Biochemist: The target is the Clp protease adapter protein ClpS from Pelagibacterium: MSDTSTKQRTQTKLKTARPKLHKVILINDDYTPREFVVKVLESVFRLAEPQAESIMMTAHQKGAAVIAVYTKEIAETKADEAIELSQQFGFPLMVTTEPEE

The starting design is a nanobody, numbered sequentially along its chain: QVQLQESGGGLVQAGGSLRLSCAASGRTSSINAMGWFRQAPGKEREFVATILLAIGLTYYTDSVKGRFTISRDNAKNTVYLQMNSLKPDDTAVYYCAAGSPRWDGITLGSAYAYWGQGTQVTVSS

Predicted starting complex, target first:
Amino acid sequence: MSDTSTKQRTQTKLKTARPKLHKVILINDDYTPREFVVKVLESVFRLAEPQAESIMMTAHQKGAAVIAVYTKEIAETKADEAIELSQQFGFPLMVTTEPEE
Amino acid sequence: QVQLQESGGGLVQAGGSLRLSCAASGRTSSINAMGWFRQAPGKEREFVATILLAIGLTYYTDSVKGRFTISRDNAKNTVYLQMNSLKPDDTAVYYCAAGSPRWDGITLGSAYAYWGQGTQVTVSS
């Protein structure tokens, strides 16, 4: 067996024991009223009104906006809460999560 | 089943104020919106205001914007309609309504399944 293949060090990134963070992302849609989106951002994500309005406008202008960053479990819970609240009224609001890297 | 009990109607002079109340009882977990409609003599019933109970978002018909305020007290399962700067044209029977309206792409639908018996509001000149 080649010593080169067994001695070849894998140059892996240093890994922390801490859980990876996840972004919660608001996806624009043309149907959910803007005032409802702002209220969801305020109530589920505890954002101040100016920040919630800025995020809503970013999603409108750019198609998506980062709402917040949490650990994976919290990010998924918050995204689900936002979606479930909007579904009570039939709004097609979409909130997703993805690793921050 | 949800029962609605209105109160607070009456006679008031133009420019005056009234506050209507509507208390919901029964299976109130089955509703997500409460609101007010009114019907003047010889006219069709018209939408006045609604509030989305879980999130507190409000909607008003144009003729009452800036004069009427709908609010909620979720602990008491009660909504209020504060009516300021009343005009004779506001004279009507006011009905509380409750239900689970859903967005249809244009509006929240008008599927309010539960109605109060109405309370008379009369605004004299």
């Amino acid at each position: 067996m080649s010593d080169t293949s067994t001695k070849q060090r894998t140059q892996t990134k240093l890994k922390t024991a801490r859980p990876k963070l996840h972004k919660v992302i608001l996806i624009n849609d043309d149907y959910t009223p803007r005032e409802f989106v702002v209220k969801v951002l305020e109530s589920v994500f505890r954002l101040a009104e100016p920040q919630a309005e800025s995020i809503m406008m970013t999603a409108h202008q750019k198609g998506a906006a980062v709402i917040a960053v949490y650990t994976k479990e919290i990010a998924e819970t918050k995204a689900d809460e936002a979606i479930e609240l909007s579904q009570q009224f039939g709004f097609p609001l979409m909130v997703t999560t993805e690793p921050e890297e | 089943q949800v029962q609605l009990q209105e109160s607070g109607g009456g006679l008031v002079q133009a420019g005056g104020s009234l506050r209507l109340s509507c208390a919901a009882s029964g299976r109130t977990s089955s509703i997500n919106a409460m609101g007010w409609f009114r019907q003047a003599p010889g006219k069709e019933r018209e939408f006045v205001a609604t509030i989305l109970l879980a999130i507190g978002l409000t909607y008003y018909t144009d003729s009452v914007k800036g004069r009427f305020t709908i609010s909620r007290d979720n602990a008491k399962n009660t909504v209020y309609l504060q009516m300021n700067s009343l005009k004779p044209d506001d004279t009507a029977v006011y009905y509380c309504a409750a239900g689970s309206p859903r967005w249809d792409g244009i509006t929240l639908g008008s599927a309010y399944a539960y109605w109060g018996q109405g309370t008379q509001v009369t605004v004299s000149s």

How does it sit?

Structural biologist: Every structure and binding outcome here is computed from a model, not measured. In CDR2, I55 nestles against the target's helical F36, K39, V40 and L85, and L57 lies on target E35 and F36. Target F89 is surrounded by binder N32 from CDR1, L52 from CDR2, and R102 and W103 from CDR3. N32 and R102 hydrogen-bond to the target backbone at Q88 and Q87, respectively. W103 covers target P33, G90 and F91, bonds to the backbone of target Y31, and shares a backbone-to-backbone hydrogen bond with F89.

Biochemist: Is I55L with R102K something I'd regret ordering?

Structural biologist: Probably; predicted binding gets worse. The candidate has no reliable pose. Leucine reshapes the contact around target F36, and lysine may not reproduce arginine's bond to Q87, but I can't separate the two.

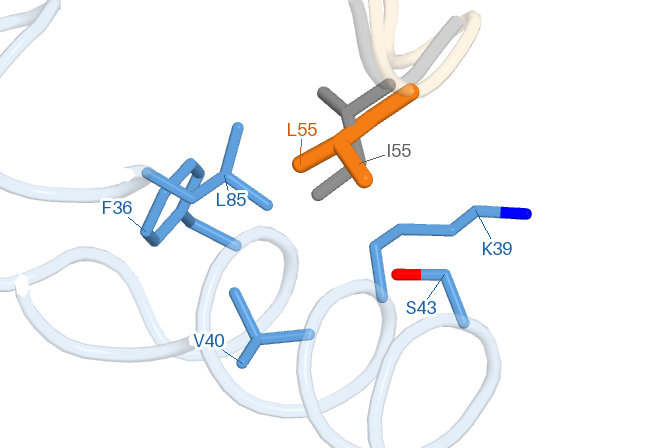
I55L beside target F36, K39, V40 and L85, with the old side chain gray, the new one orange and target residues blue. The close-ups each come from a single predicted structure, whose polar contacts are dashed; the text goes by what most predictions agree on, which may be fewer bonds.

Biochemist: Do I55V and L57N leave affinity intact?

Structural biologist: No, predicted affinity drops. The model can't place this candidate. Valine is smaller and asparagine polar, so together they may leave target F36 poorly covered.

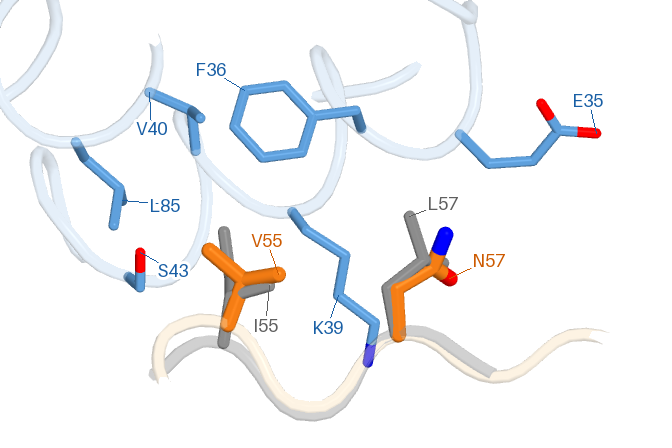
I55V and L57N, overlaid on the earlier pose, near target E35, F36 and V40.

Biochemist: Predict how L52A, I55L and W103T affect complex formation.

Structural biologist: It's predicted to be disfavoured. No convincing pose emerges. Alanine and threonine remove much of the bulk that met target F89 and F91, a plausible cost.

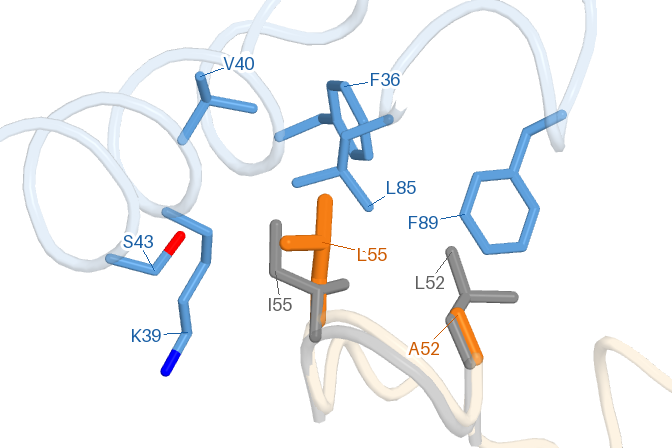
I55L and L52A, overlaid on the earlier pose, near target F36 and F89.

Biochemist: Would I regret ordering N32D, L57N and G105Q?

Structural biologist: Probably; modelled binding is weaker. Docking is uncertain. Aspartate can't donate asparagine's hydrogen bond to target Q88, and position 57 loses its greasy contact with F36. G105 only grazed target Y31.

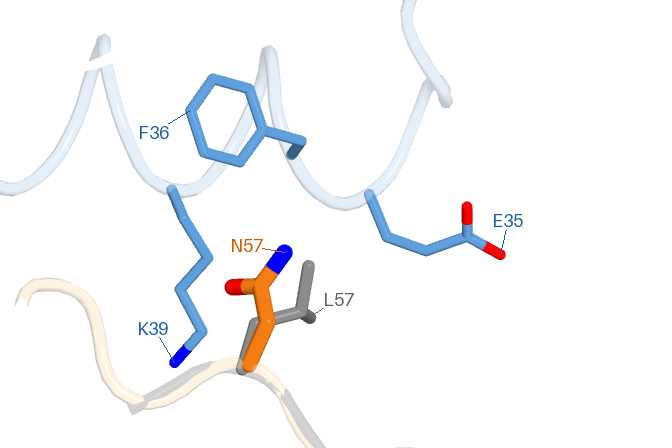
L57N, overlaid on the earlier pose, beside target E35, F36 and K39.

Biochemist: Does affinity survive L57M with W103Y?

Structural biologist: It actually increases in the prediction, making this the current lead. Flexible, nonpolar methionine still lies on target E35 and F36. Tyrosine keeps the F89 backbone bond and F91 contact but gives up target Y31, P33 and G90. The bonds to Q87 and Q88 also go, as does I55's contact with V40, so the contacts don't explain the gain.

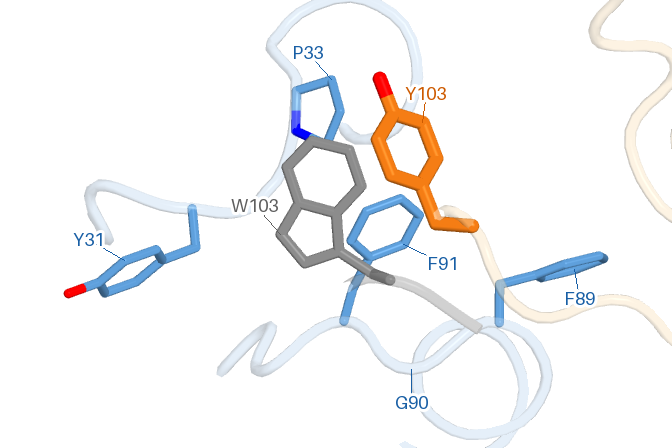
W103Y among target Y31, P33, F89, G90 and F91.

Biochemist: What do L52H and Y103F do to complex formation?

Structural biologist: It's predicted to be strongly disfavoured. There's no trustworthy pose. Histidine puts a polar ring where leucine met target F89, and phenylalanine drops tyrosine's hydroxyl; either could matter.

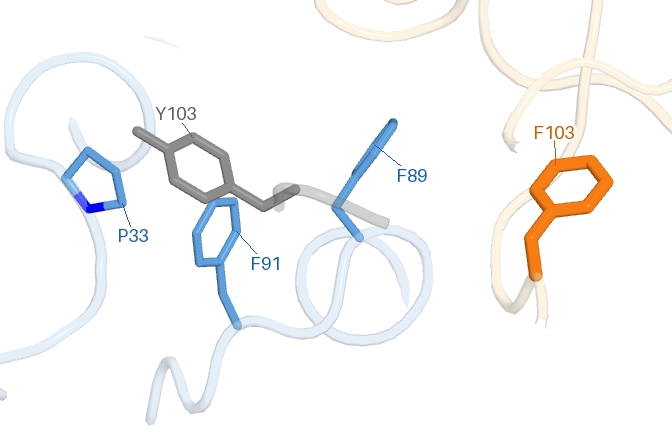
Y103F, overlaid on the earlier pose, near target P33, F89 and F91.

Biochemist: Would M57R with Y103P be a regrettable order?

Structural biologist: Probably; predicted binding gets much worse. The candidate finds no settled position. Proline lacks the backbone NH, which could break the pairing with target F89, while arginine brings charge beside F36 and K39.

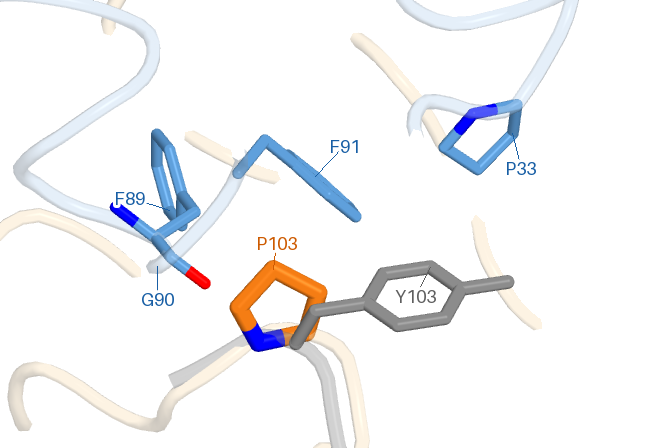
Y103P, overlaid on the earlier pose, near target F89, G90 and F91.

Biochemist: Is affinity preserved with N32F and L52A?

Structural biologist: No, predicted affinity drops sharply. The pose is unresolved. Both original residues touched target F89, so enlarging one and shrinking the other may spoil the fit around that ring.

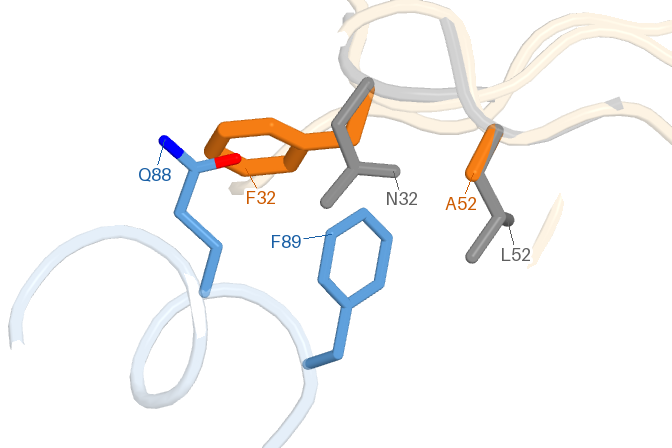
N32F and L52A, overlaid on the earlier pose, beside target Q88 and F89.

Biochemist: Predict complex formation with I31V and P101V.

Structural biologist: It's predicted to be favoured, and this becomes the current lead. Binder position 31 has no lasting target contact either way, and 101 goes from brushing target Q88 and F89 to brushing F89. I55 regains target V40. The effect may be indirect, perhaps through loop shape.

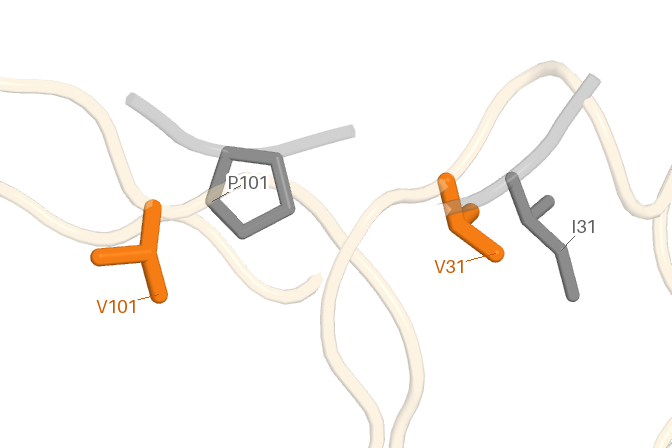
P101V and I31V, with no target residue close enough to draw.

Biochemist: Would I regret ordering I55L with G105E?

Structural biologist: No, predicted binding improves, so both mutations enter the current lead. Leucine meets the same target residues as isoleucine just did: F36, K39, V40, L85 and F89. E105 makes no stable contact. However, binder A54 gains a backbone hydrogen bond to target S43, and Y103 reaches F36, suggesting a snugger seat. I55L appeared in weaker candidates too, so its partners seem to matter.

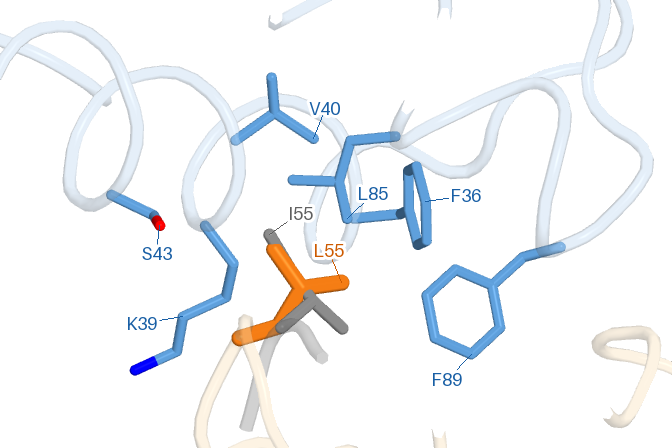
I55L among target F36, K39, V40, S43, L85 and F89.

Biochemist: Do Y103H and L108I leave affinity intact?

Structural biologist: Yes, predicted affinity is about the same, and the current lead stays. Histidine keeps the target F89 backbone bond and F91 contact, trading packing on P33, F36 and F89 for G90. Position 108 has no persistent contact either way.

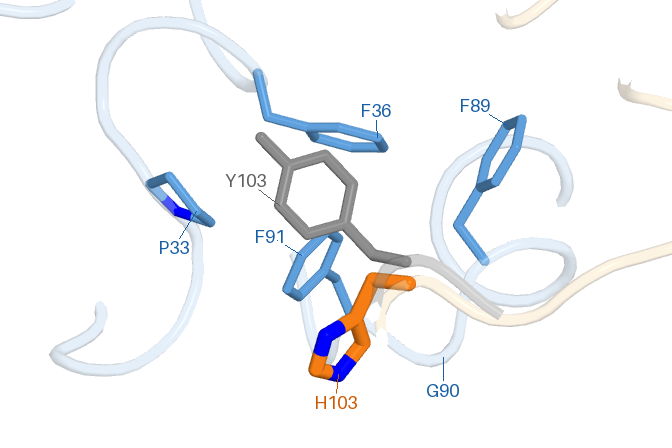
Y103H beside target P33, F36, F89, G90 and F91.

Biochemist: How do L52I and R102V affect complex formation?

Structural biologist: It's predicted to be heavily disfavoured. No dependable pose appears. L52 rested on target F89, while R102 only skimmed Q88, F89 and G90. Both replacements branch near the backbone, which might distort the loops.

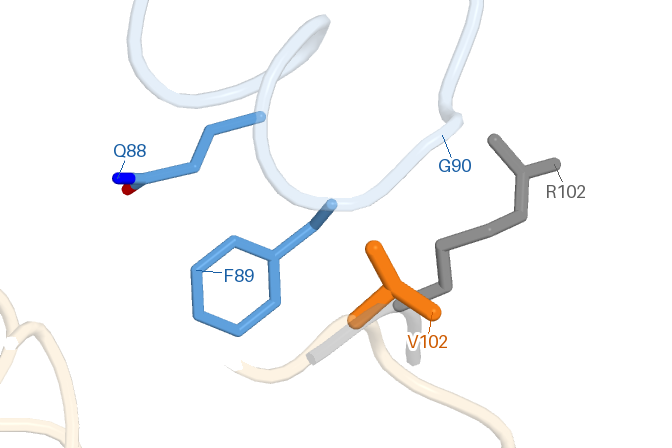
R102V near target Q88, F89 and G90.

Biochemist: Is L55I with Y103A an order I'd regret?

Structural biologist: Probably; predicted binding worsens. Isoleucine loses target V40 and F89. Alanine keeps the F89 backbone bond and F91 contact but loses packing on P33, F36 and F89. The bond from A54 to target S43 and M57's contact with K39 also vanish. Backbone pairing evidently survives without a ring, but the thinner packing probably costs.

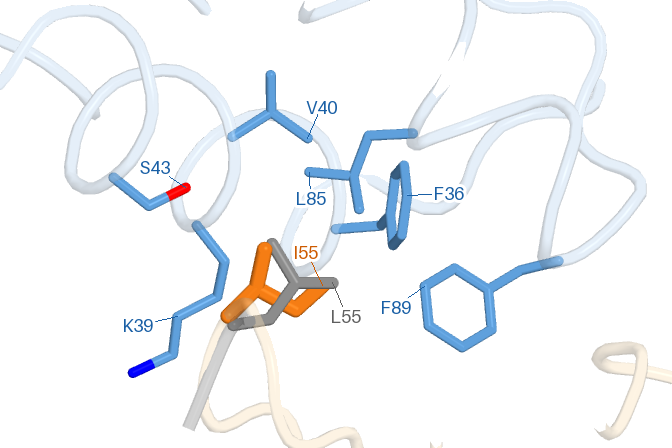
L55I among target F36, K39, V40, L85 and F89.

Biochemist: Does affinity hold with L52N, L55G and R102H?

Structural biologist: No, computed affinity falls steeply. The model offers no firm placement. Glycine removes the side chain that met target F36, V40 and L85, and asparagine makes the F89 contact polar. Histidine's share is unclear.

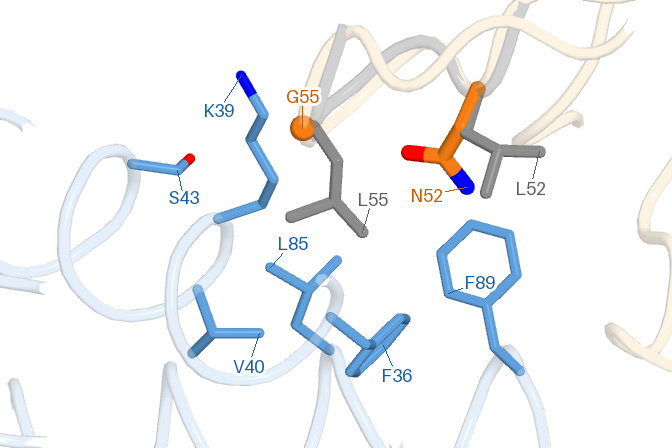
L55G and L52N, overlaid on the earlier pose, near target F36, V40 and F89.

Biochemist: Predict complex formation with L55I, M57L and Y103F.

Structural biologist: It's predicted to be strongly disfavoured. Isoleucine again loses target V40 and F89, and A54's bond to S43 goes. L57 matches methionine's contacts, while F103 loses only F36. That recurring loss at 55 suggests leucine fits this background better, though the contacts hardly explain so large a drop.

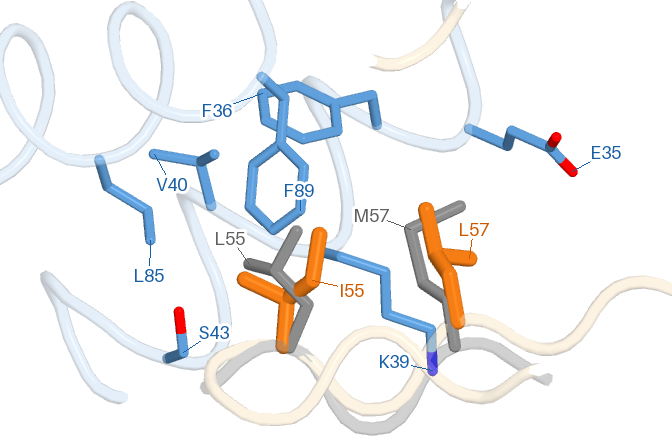
L55I and M57L beside target E35, F36, K39 and V40.

Biochemist: Would I regret ordering R102M with Y103R?

Structural biologist: Probably; expected binding is far weaker. The pose is unreliable. Position 102 loses its charge, and 103 swaps a ring for a flexible, charged chain, which may suit target P33, F89 and F91 poorly.

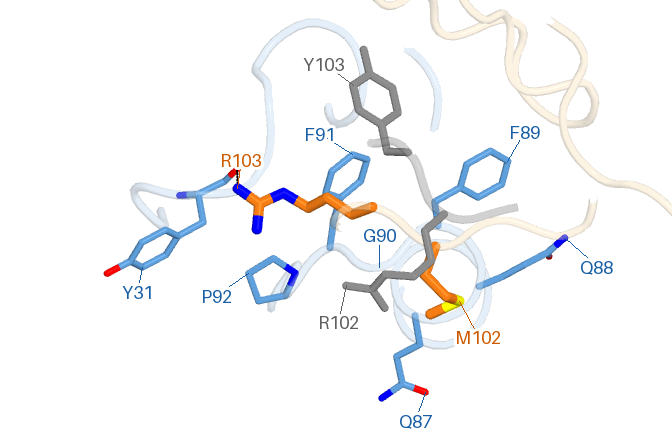
Y103R and R102M near target Q88, F89, G90 and F91.

Biochemist: Do N32R, V101I and R102K leave affinity intact?

Structural biologist: No, predicted affinity drops a long way. The candidate can't be placed with confidence. Arginine may crowd target F89 where asparagine fitted. Positions 101 and 102 had only glancing contacts, so their roles are uncertain.

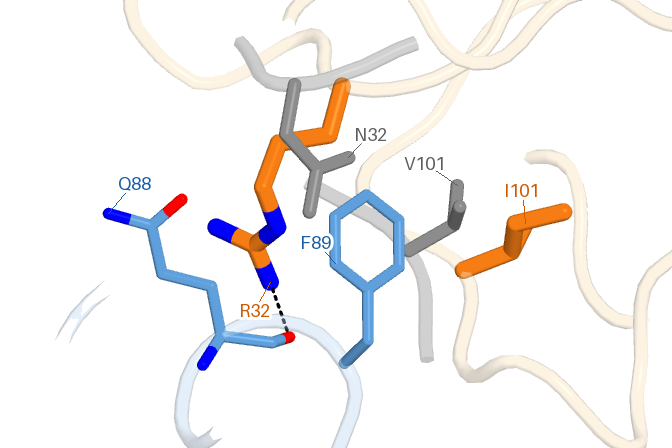
N32R and V101I near target Q88 and F89.

Biochemist: What do Y59W, Y103H and L108I do to complex formation?

Structural biologist: It's predicted to be favoured, giving a new current lead. Y59 had no regular contact, but the larger tryptophan reaches target F89. H103 keeps the backbone bond and meets F89, G90 and F91, losing P33 and F36; I108 stays out of contact. Binder S100 gains a hydrogen bond to target Q88, R102 settles against F89, and N32 shifts from F89 to Q88. A54's bond to S43 and L55's contact with L85 are lost. Since Y103H and L108I were neutral together, Y59W appears to make the difference.

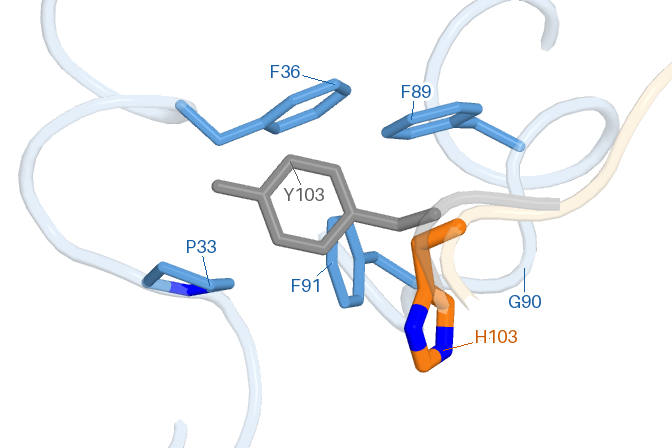
Y103H beside target P33, F36, F89, G90 and F91.

Biochemist: Which design is best overall?

Structural biologist: That one, with a confidently modelled interface and far better predicted binding than the start. It carries I31V, I55L, L57M, Y59W, P101V, W103H, G105E and L108I: QVQLQESGGGLVQAGGSLRLSCAASGRTSSVNAMGWFRQAPGKEREFVATILLALGMTWYTDSVKGRFTISRDNAKNTVYLQMNSLKPDDTAVYYCAAGSVRHDEITIGSAYAYWGQGTQVTVSS

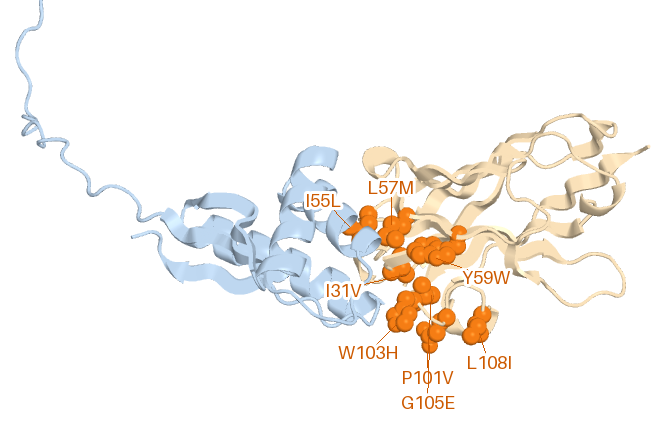
The final complex, with the target pale blue, the binder pale orange and side chains that differ from the start as orange spheres.

Biochemist: So what does this target want from a binder?

Structural biologist: The predictions favour enclosing target F89 with binder L52, W59, R102, H103 and I106, and covering the helical patch with nonpolar side chains: L55 on target F36, K39 and V40, M57 on E35, F36 and K39, and A54 on L85. At 103 they favour tyrosine or histidine, lying on target F91 with the backbone bonded to F89. Small polar N32 and S100 suit target Q88.

They discourage shrinking 55, putting polar or charged residues at 57, and using alanine, threonine, proline or arginine at 103. Every candidate that replaced N32, L52 or R102 also had weaker predicted binding, even with conservative swaps. Those mutations always came with others, so treat them as cautions, and judge each side chain alongside its neighbours.